Student: Our target is a spore coat protein U domain-containing protein from Dolichospermum, and the design is a 63-residue minibinder.

Target sequence: MMRRLALASALFVAVGSAAPSMAVAGTADSNFQISASVNNNCTISTAALSFGAYNPGTGTSVTGTVTTNCTAYALAVITLSPGYNSDIDNPAENRRLKNVDNANYLSYNLYKDNAKTAIWGSGSSTSTDTGITVIGNGADKSTTVYGEIPAGQNVPSGSYTDTVTATVTY

Starting design: QEPLKPFNGAKYLGKSKENRLKFLEFLLEVKKHGIEVPPDMEGADKTIEELEKEIEELKKELQ

Co-folded model of the target and the binder:
Amino acid sequence: MMRRLALASALFVAVGSAAPSMAVAGTADSNFQISASVNNNCTISTAALSFGAYNPGTGTSVTGTVTTNCTAYALAVITLSPGYNSDIDNPAENRRLKNVDNANYLSYNLYKDNAKTAIWGSGSSTSTDTGITVIGNGADKSTTVYGEIPAGQNVPSGSYTDTVTATVTY
Amino acid sequence: QEPLKPFNGAKYLGKSKENRLKFLEFLLEVKKHGIEVPPDMEGADKTIEELEKEIEELKKELQ
Repeated sequence: MMRRLALASALFVAVGSAAPSMAVAGTADSNFQISASVNNNCTISTAALSFGAYNPGTGTSVTGTVTTNCTAYALAVITLSPGYNSDIDNPAENRRLKNVDNANYLSYNLYKDNAKTAIWGSGSSTSTDTGITVIGNGADKSTTVYGEIPAGQNVPSGSYTDTVTATVTY
Repeated sequence: QEPLKPFNGAKYLGKSKENRLKFLEFLLEVKKHGIEVPPDMEGADKTIEELEKEIEELKKELQ
């Protein structure tokens, strides 16, 4: 019979005096998941854009800046409203500055490019003009707006203003 | 070509080959639309041709 019962009698006496080695502390582990979420976020700021004195002979152009700060890899779209004084029949593409004292208007627009080939759109369903898409890196990003008042407008002297809302959609 | 919609591009950041493929495809679409990737971000230095090659190679590895 290959059982160690007869031999174990002597070994068990010696093993009994080694009992403290059986007190080796075990370890036990458990994992728990830690989670968080980070949403896309953008901020937007603008500065006033002034054309200065209008030149009826040549028109007048100026640049301005729209500044965004979007979280990393956020793809966002910047739109510019038609303003408060756009042409009532086609407001998205026909921005106007209004004389502060009367109902006289100076037509202008805001463009994506220096050549003024692409209007910076409002995202209106009645316009084919789009916004500008940007990607965030967690830092301020400046996007240039190109303003133009076309030549050949005959309007009374005075101050002409409008208000345009810049919106970042993310 | 239709404008890109708002999107969270960080969605695909991760270690899996599948996430890497989706991230590269996102970057490719961003660059094809002429959107500037800031120089401090991953992929800013990659050309459209380099992205297309990496995407093709990664698709082969996933087969």

How do they fit together?

Tutor: All structures and outcomes here are model predictions, untested by experiment. The binder's N-terminal loop runs along a target strand, where Phe7 and Gly9 form backbone hydrogen bonds with the target's Leu75 and Tyr73. Phe23 and Phe26, in the binder's first helix, lean on those same side chains. A later loop, from Ile35 to Glu42, covers the target's Thr133 through Asn137 and reaches Lys141 and Tyr73. Each variant is compared with the template, the best design so far.

Student: Is the interaction likely to be reinforced by P6N/P38R?

Tutor: No, it is likely undermined severely. In the binder's loops, Pro6 rests against the target's Val77, Thr169 and Tyr170, and Pro38 against its Asn137. The variant has no reliable pose. Swapping rigid rings for flexible polar side chains may cost both shape and packing, though the two mutations cannot be separated.

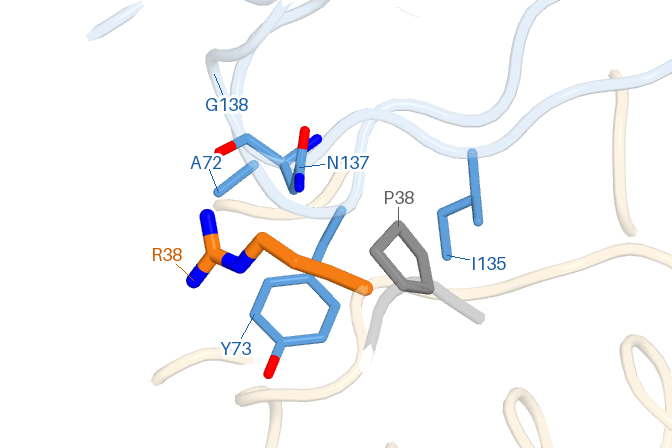
P38R, overlaid on the earlier pose near the target's Ile135 and Asn137, with the old side chain gray, the new one orange and target residues blue. Here and below, any dashes link polar atoms that lie close in one sampled model; the discussion ignores those that don't recur across predictions.

Student: Does A10G give better predicted affinity than the template has?

Tutor: No, about equal predicted affinity. Ala10, in the N-terminal loop, only grazes the target's Ala72 and Tyr73. Glycine still brushes Tyr73, and the binder's Val30 gains contact with Leu75. The methyl group seems dispensable, and the template stays.

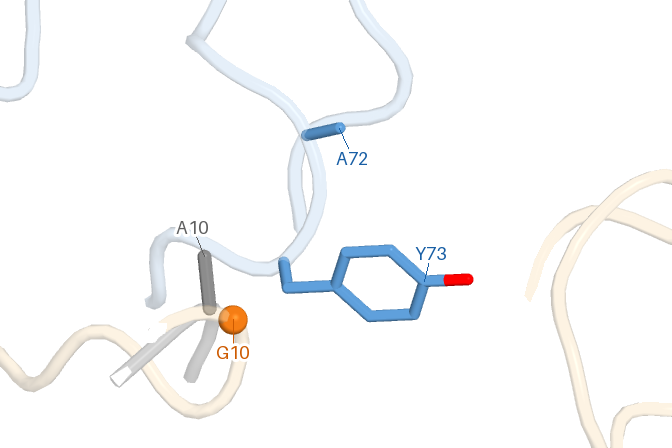
A10G beside the target's Ala72 and Tyr73.

Student: Will D40P let the binder engage more strongly in the model?

Tutor: Yes, it is predicted to engage more strongly, and this becomes the template. Asp40, in the later loop, hydrogen-bonds to the target's Asn137. Proline has no lasting target contact, but the binder's Leu27 now meets Tyr73. Perhaps stiffening the loop is worth more than that hydrogen bond.

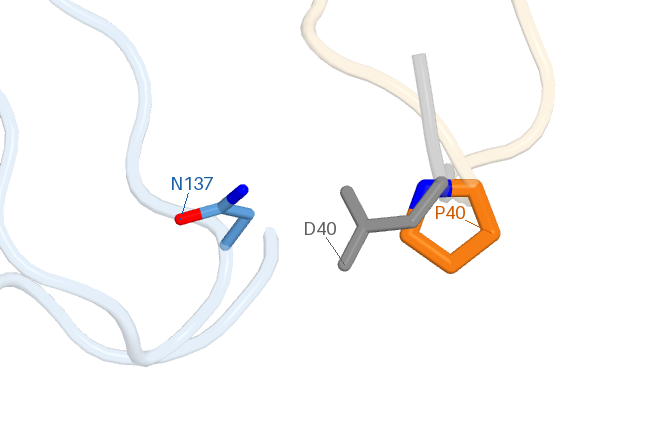
D40P near the target's Asn137.

Student: Is F7Y/N8R likely to reinforce the interaction?

Tutor: No, it is likely undermined badly. In the N-terminal loop, Phe7 pairs its backbone with the target's Leu75 and leans on it, while Asn8 touches the target's Asn40. The variant cannot be placed with confidence. An added hydroxyl or a long charged side chain may fit poorly here.

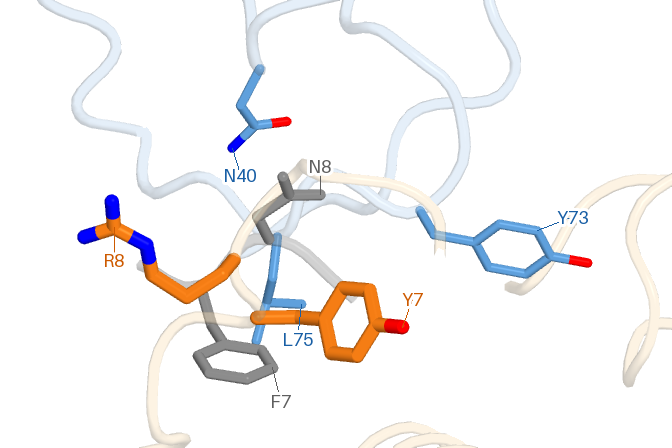
F7Y/N8R, overlaid on the earlier pose by the target's Asn40, Tyr73 and Leu75.

Student: Does V37D improve predicted affinity?

Tutor: No, predicted affinity is far poorer. Val37, in the later loop, skims the target's Ile135. Aspartate brings a backbone hydrogen bond to Asn137, but the binder's Glu36 trades its salt bridge with Lys141 for a backbone bond, and its Leu27 leaves Tyr73. A charge at this nonpolar position probably rearranges the loop.

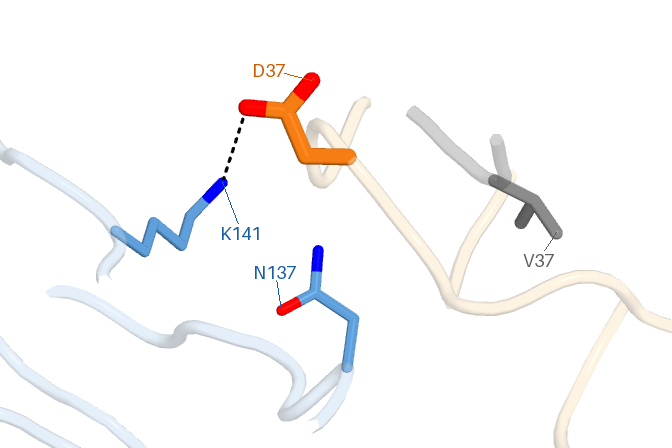
V37D near the target's Asn137 and Lys141, with the old binder overlaid on the new pose.

Student: Should we expect stronger engagement from V37I/M41L?

Tutor: Yes, stronger engagement is expected, and both later-loop mutations enter the template. Ile37 skims the target's Ile135 as valine does. Leu41 keeps methionine's contacts with Tyr73 and Asn137, giving up Ile135 and Gly136 for Ala72. The binder's Pro39 gains a backbone hydrogen bond to Asn137. Branched nonpolar side chains may settle the loop, but neither earns the credit alone.

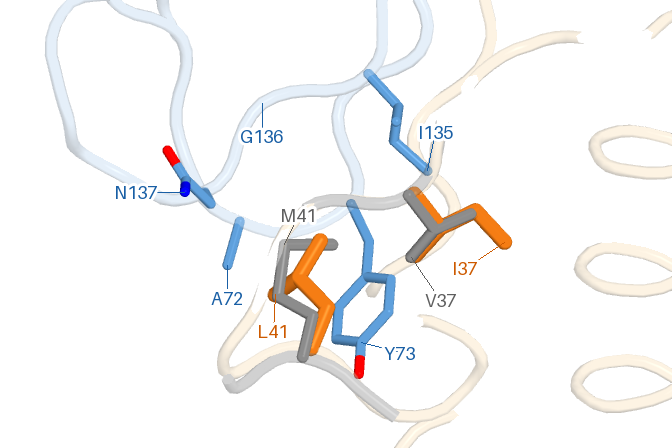
V37I/M41L with the target's Ala72, Tyr73, Ile135 and Asn137.

Student: Is the interaction likely to be reinforced by P6A/L41F?

Tutor: No, it is likely much weakened. Ala6 keeps the target's Thr169 and Tyr170 but loses Val77. Phe41 touches the same residues as leucine, yet its loop loses the Lys141 salt bridge and Pro39's bond to Asn137. Too little bulk at one position, or too much at the other, could be responsible.

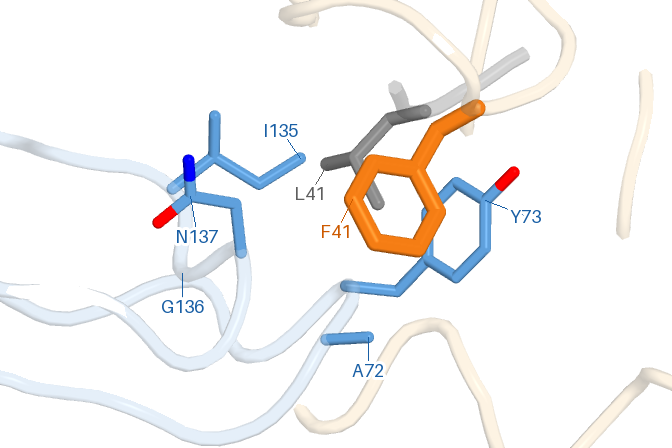
L41F beside the target's Ala72, Tyr73 and Asn137.

Student: Does N19D/L62I raise predicted affinity?

Tutor: No, predicted affinity is about equal, so neither is kept. These positions lie in the binder's first and second helices, without persistent target contact before or after. That probably explains why a new charge and altered branching matter so little.

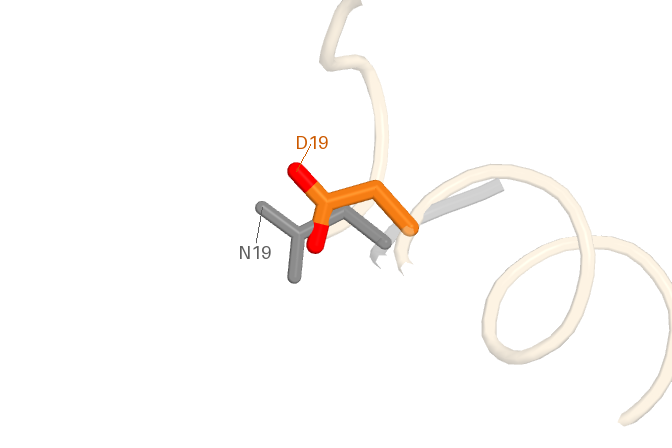
N19D, with no target residue close enough to draw.

Student: Will V30A/I35V make the modelled binder engage more strongly?

Tutor: Yes, more strongly in the model, and both are carried forward. Val30, in the first helix, lightly touches the target's Leu75 and Ile135; alanine grazes only Ile135. In the later loop, Val35 retains isoleucine's contacts with Thr133 and Val134 and adds Ile135. The binder's Pro38 also reaches Ile135, although Phe7 loses its packing against Leu75. Together, the smaller side chains may let the loop sit closer.

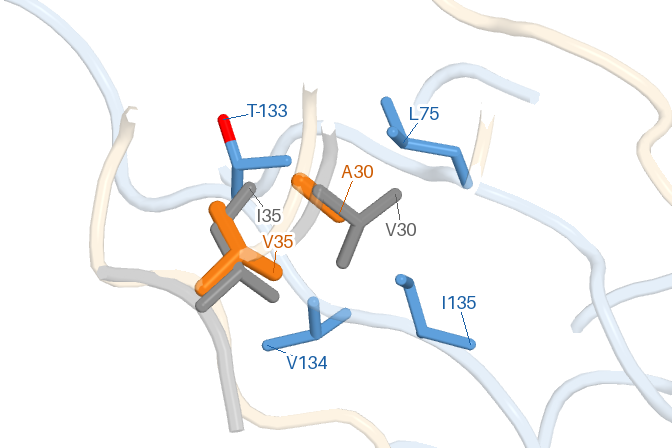
V30A/I35V by the target's Leu75, Thr133, Val134 and Ile135.

Student: Is A10I/F23M likely to strengthen the interaction?

Tutor: No, it is likely undermined greatly. Met23 still meets the target's Tyr73 from the first helix. Ile10 touches the target's Val38 and Thr71 instead of grazing Ala72 and Tyr73, while the binder's Pro6 loses its whole patch. Extra bulk may displace the N-terminal loop, though losing the aromatic ring at 23 could also matter.

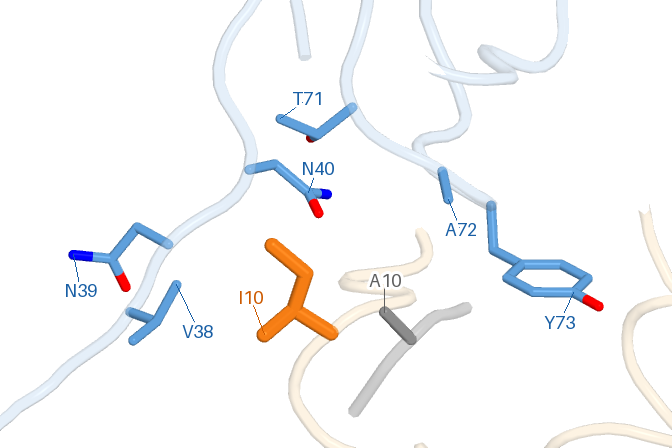
A10I near the target's Val38, Thr71, Ala72 and Tyr73.

Student: Does L4A/P6E give better predicted affinity?

Tutor: No, far poorer predicted affinity. The binder's Leu4 covers the target's Leu75, and Pro6 its Val77, Thr169 and Tyr170. Neither replacement holds a contact, and the backbone bonds from Phe7 and Gly9 disappear. A short side chain and a charged one seem unable to anchor this loop on a largely nonpolar surface.

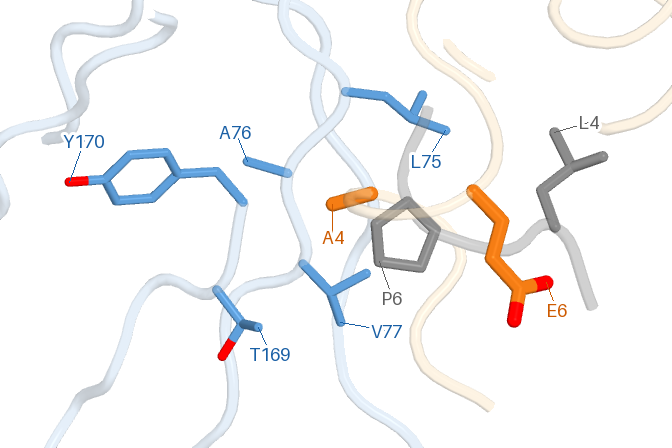
L4A/P6E by the target's Leu75, Val77, Thr169 and Tyr170, with the old binder overlaid on the new pose.

Student: Will F23I/F26Q tighten the predicted engagement?

Tutor: No, predicted engagement is far weaker. From the first helix, Phe23 contacts the target's Tyr73, and Phe26 spans Tyr73, Leu75 and Ile135. No dependable pose emerges for the variant. A smaller aliphatic group and a polar amide probably cannot replace those broad rings.

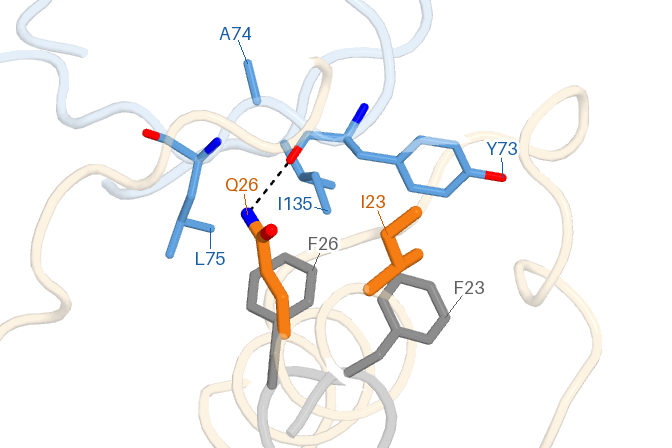
F23I/F26Q facing the target's Tyr73, Leu75 and Ile135.

Student: Is the interaction likely to be reinforced by F7I/F23N?

Tutor: No, it is likely undermined heavily. Phe7's backbone bond to the target's Leu75 and Phe23's contact with Tyr73 give way to an uncertain placement. Isoleucine could make the same backbone bond, so the cause may be the lost ring at 7, polar asparagine at 23, or both.

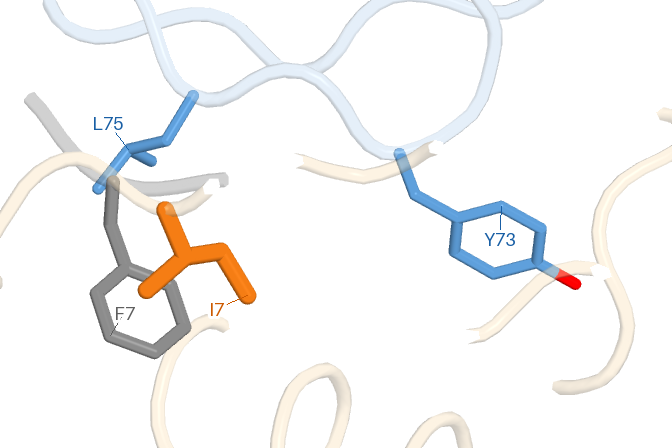
F7I beside the target's Tyr73 and Leu75.

Student: Does L4M/P6L offer better predicted affinity?

Tutor: No, it is predicted to be much poorer. Met4 keeps the target's Leu75, but Leu6 also turns to Leu75, abandoning proline's patch. The backbone bonds from the binder's Phe7 and Gly9 vanish. Nonpolar character alone seems insufficient; proline's shape may keep the loop aligned.

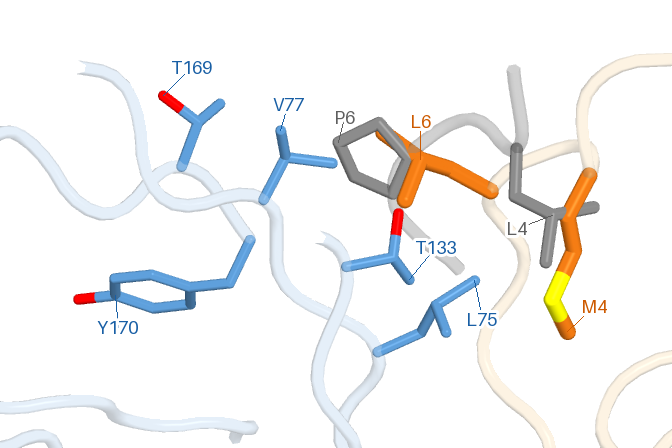
L4M/P6L with the target's Leu75, Val77, Thr169 and Tyr170.

Student: Will L41S bring stronger engagement in the model?

Tutor: No, plainly weaker in the model. Leu41, in the later loop, touches the target's Tyr73 and Asn137, whereas serine reaches only Tyr73. This isolated mutation suggests the position needs enough nonpolar bulk to bridge them.

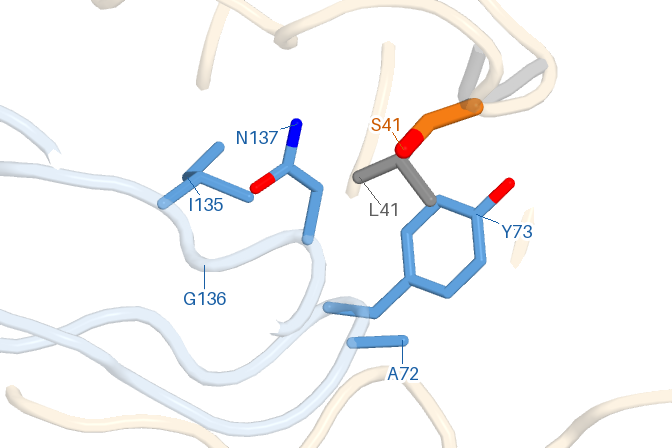
L41S near the target's Tyr73 and Asn137.

Student: Is F23Q/F26M likely to reinforce the interaction?

Tutor: No, it is likely weakened drastically. With the helix's rings gone from the target's Tyr73, Leu75 and Ile135, the model finds no trustworthy pose. Methionine is nonpolar, but paired with polar glutamine it apparently cannot maintain that packing.

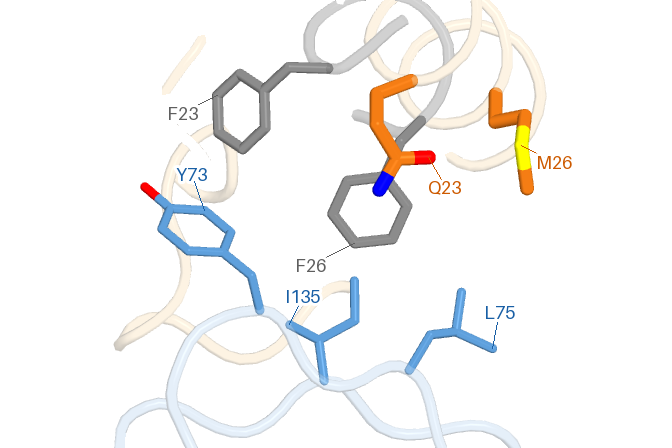
F23Q/F26M, overlaid on the earlier pose by the target's Tyr73, Leu75 and Ile135.

Student: Does E36D give better predicted affinity?

Tutor: No, about equal predicted affinity, so glutamate stays. Either acid in this loop position forms a salt bridge with the target's Lys141, suggesting that the shorter reach is sufficient.

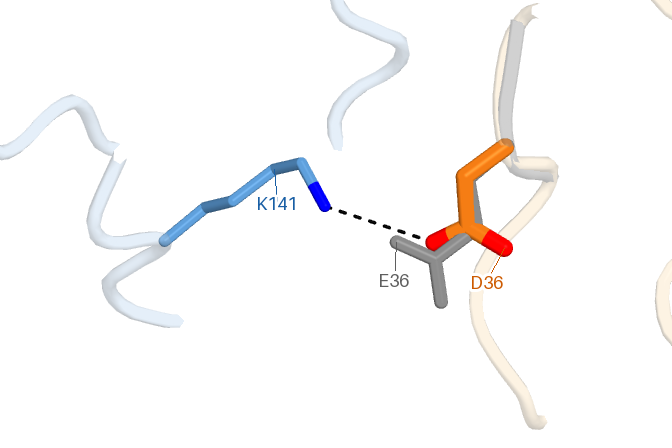
E36D with the target's Lys141.

Student: Which design is best overall?

Tutor: The template carrying V30A/I35V/V37I/D40P/M41L. It is predicted to bind far better than the start, with a confidently modelled interface.

Final design: QEPLKPFNGAKYLGKSKENRLKFLEFLLEAKKHGVEIPPPLEGADKTIEELEKEIEELKKELQ

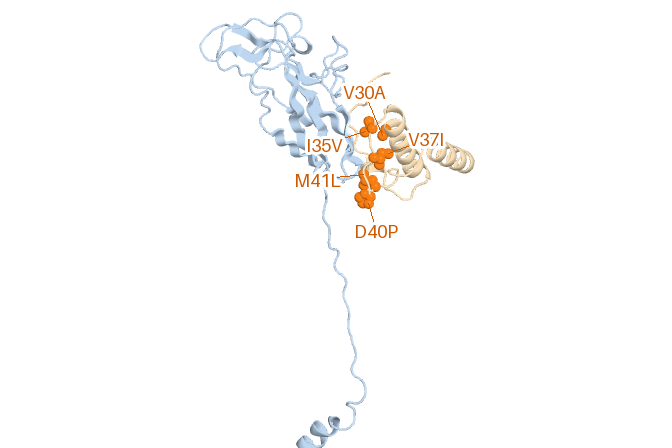
The final complex, with the target pale blue, the binder pale orange and side chains that differ from the start as orange spheres.

Student: What does this target want from a binder?

Tutor: The predictions favor nonpolar cover for the target's Tyr73, Leu75 and Ile135, supplied by the binder's Leu4, Leu27 and aromatic Phe23 and Phe26. They favor Pro6 against the target's Val77, Thr169 and Tyr170, with Phe7 and Gly9 pairing along its strand and a small residue at binder position 10.

Around the later loop, they favor compact Ala30 and Val35, nonpolar Ile37 and Leu41, proline at 40, and an acid at 36 facing the target's Lys141.

They disfavor a charge at 37 and serine at 41. Every variant replacing Pro6, Phe7, Phe23 or Phe26 also fares far worse in the model, so these are best left alone, although paired mutations leave each one's contribution uncertain.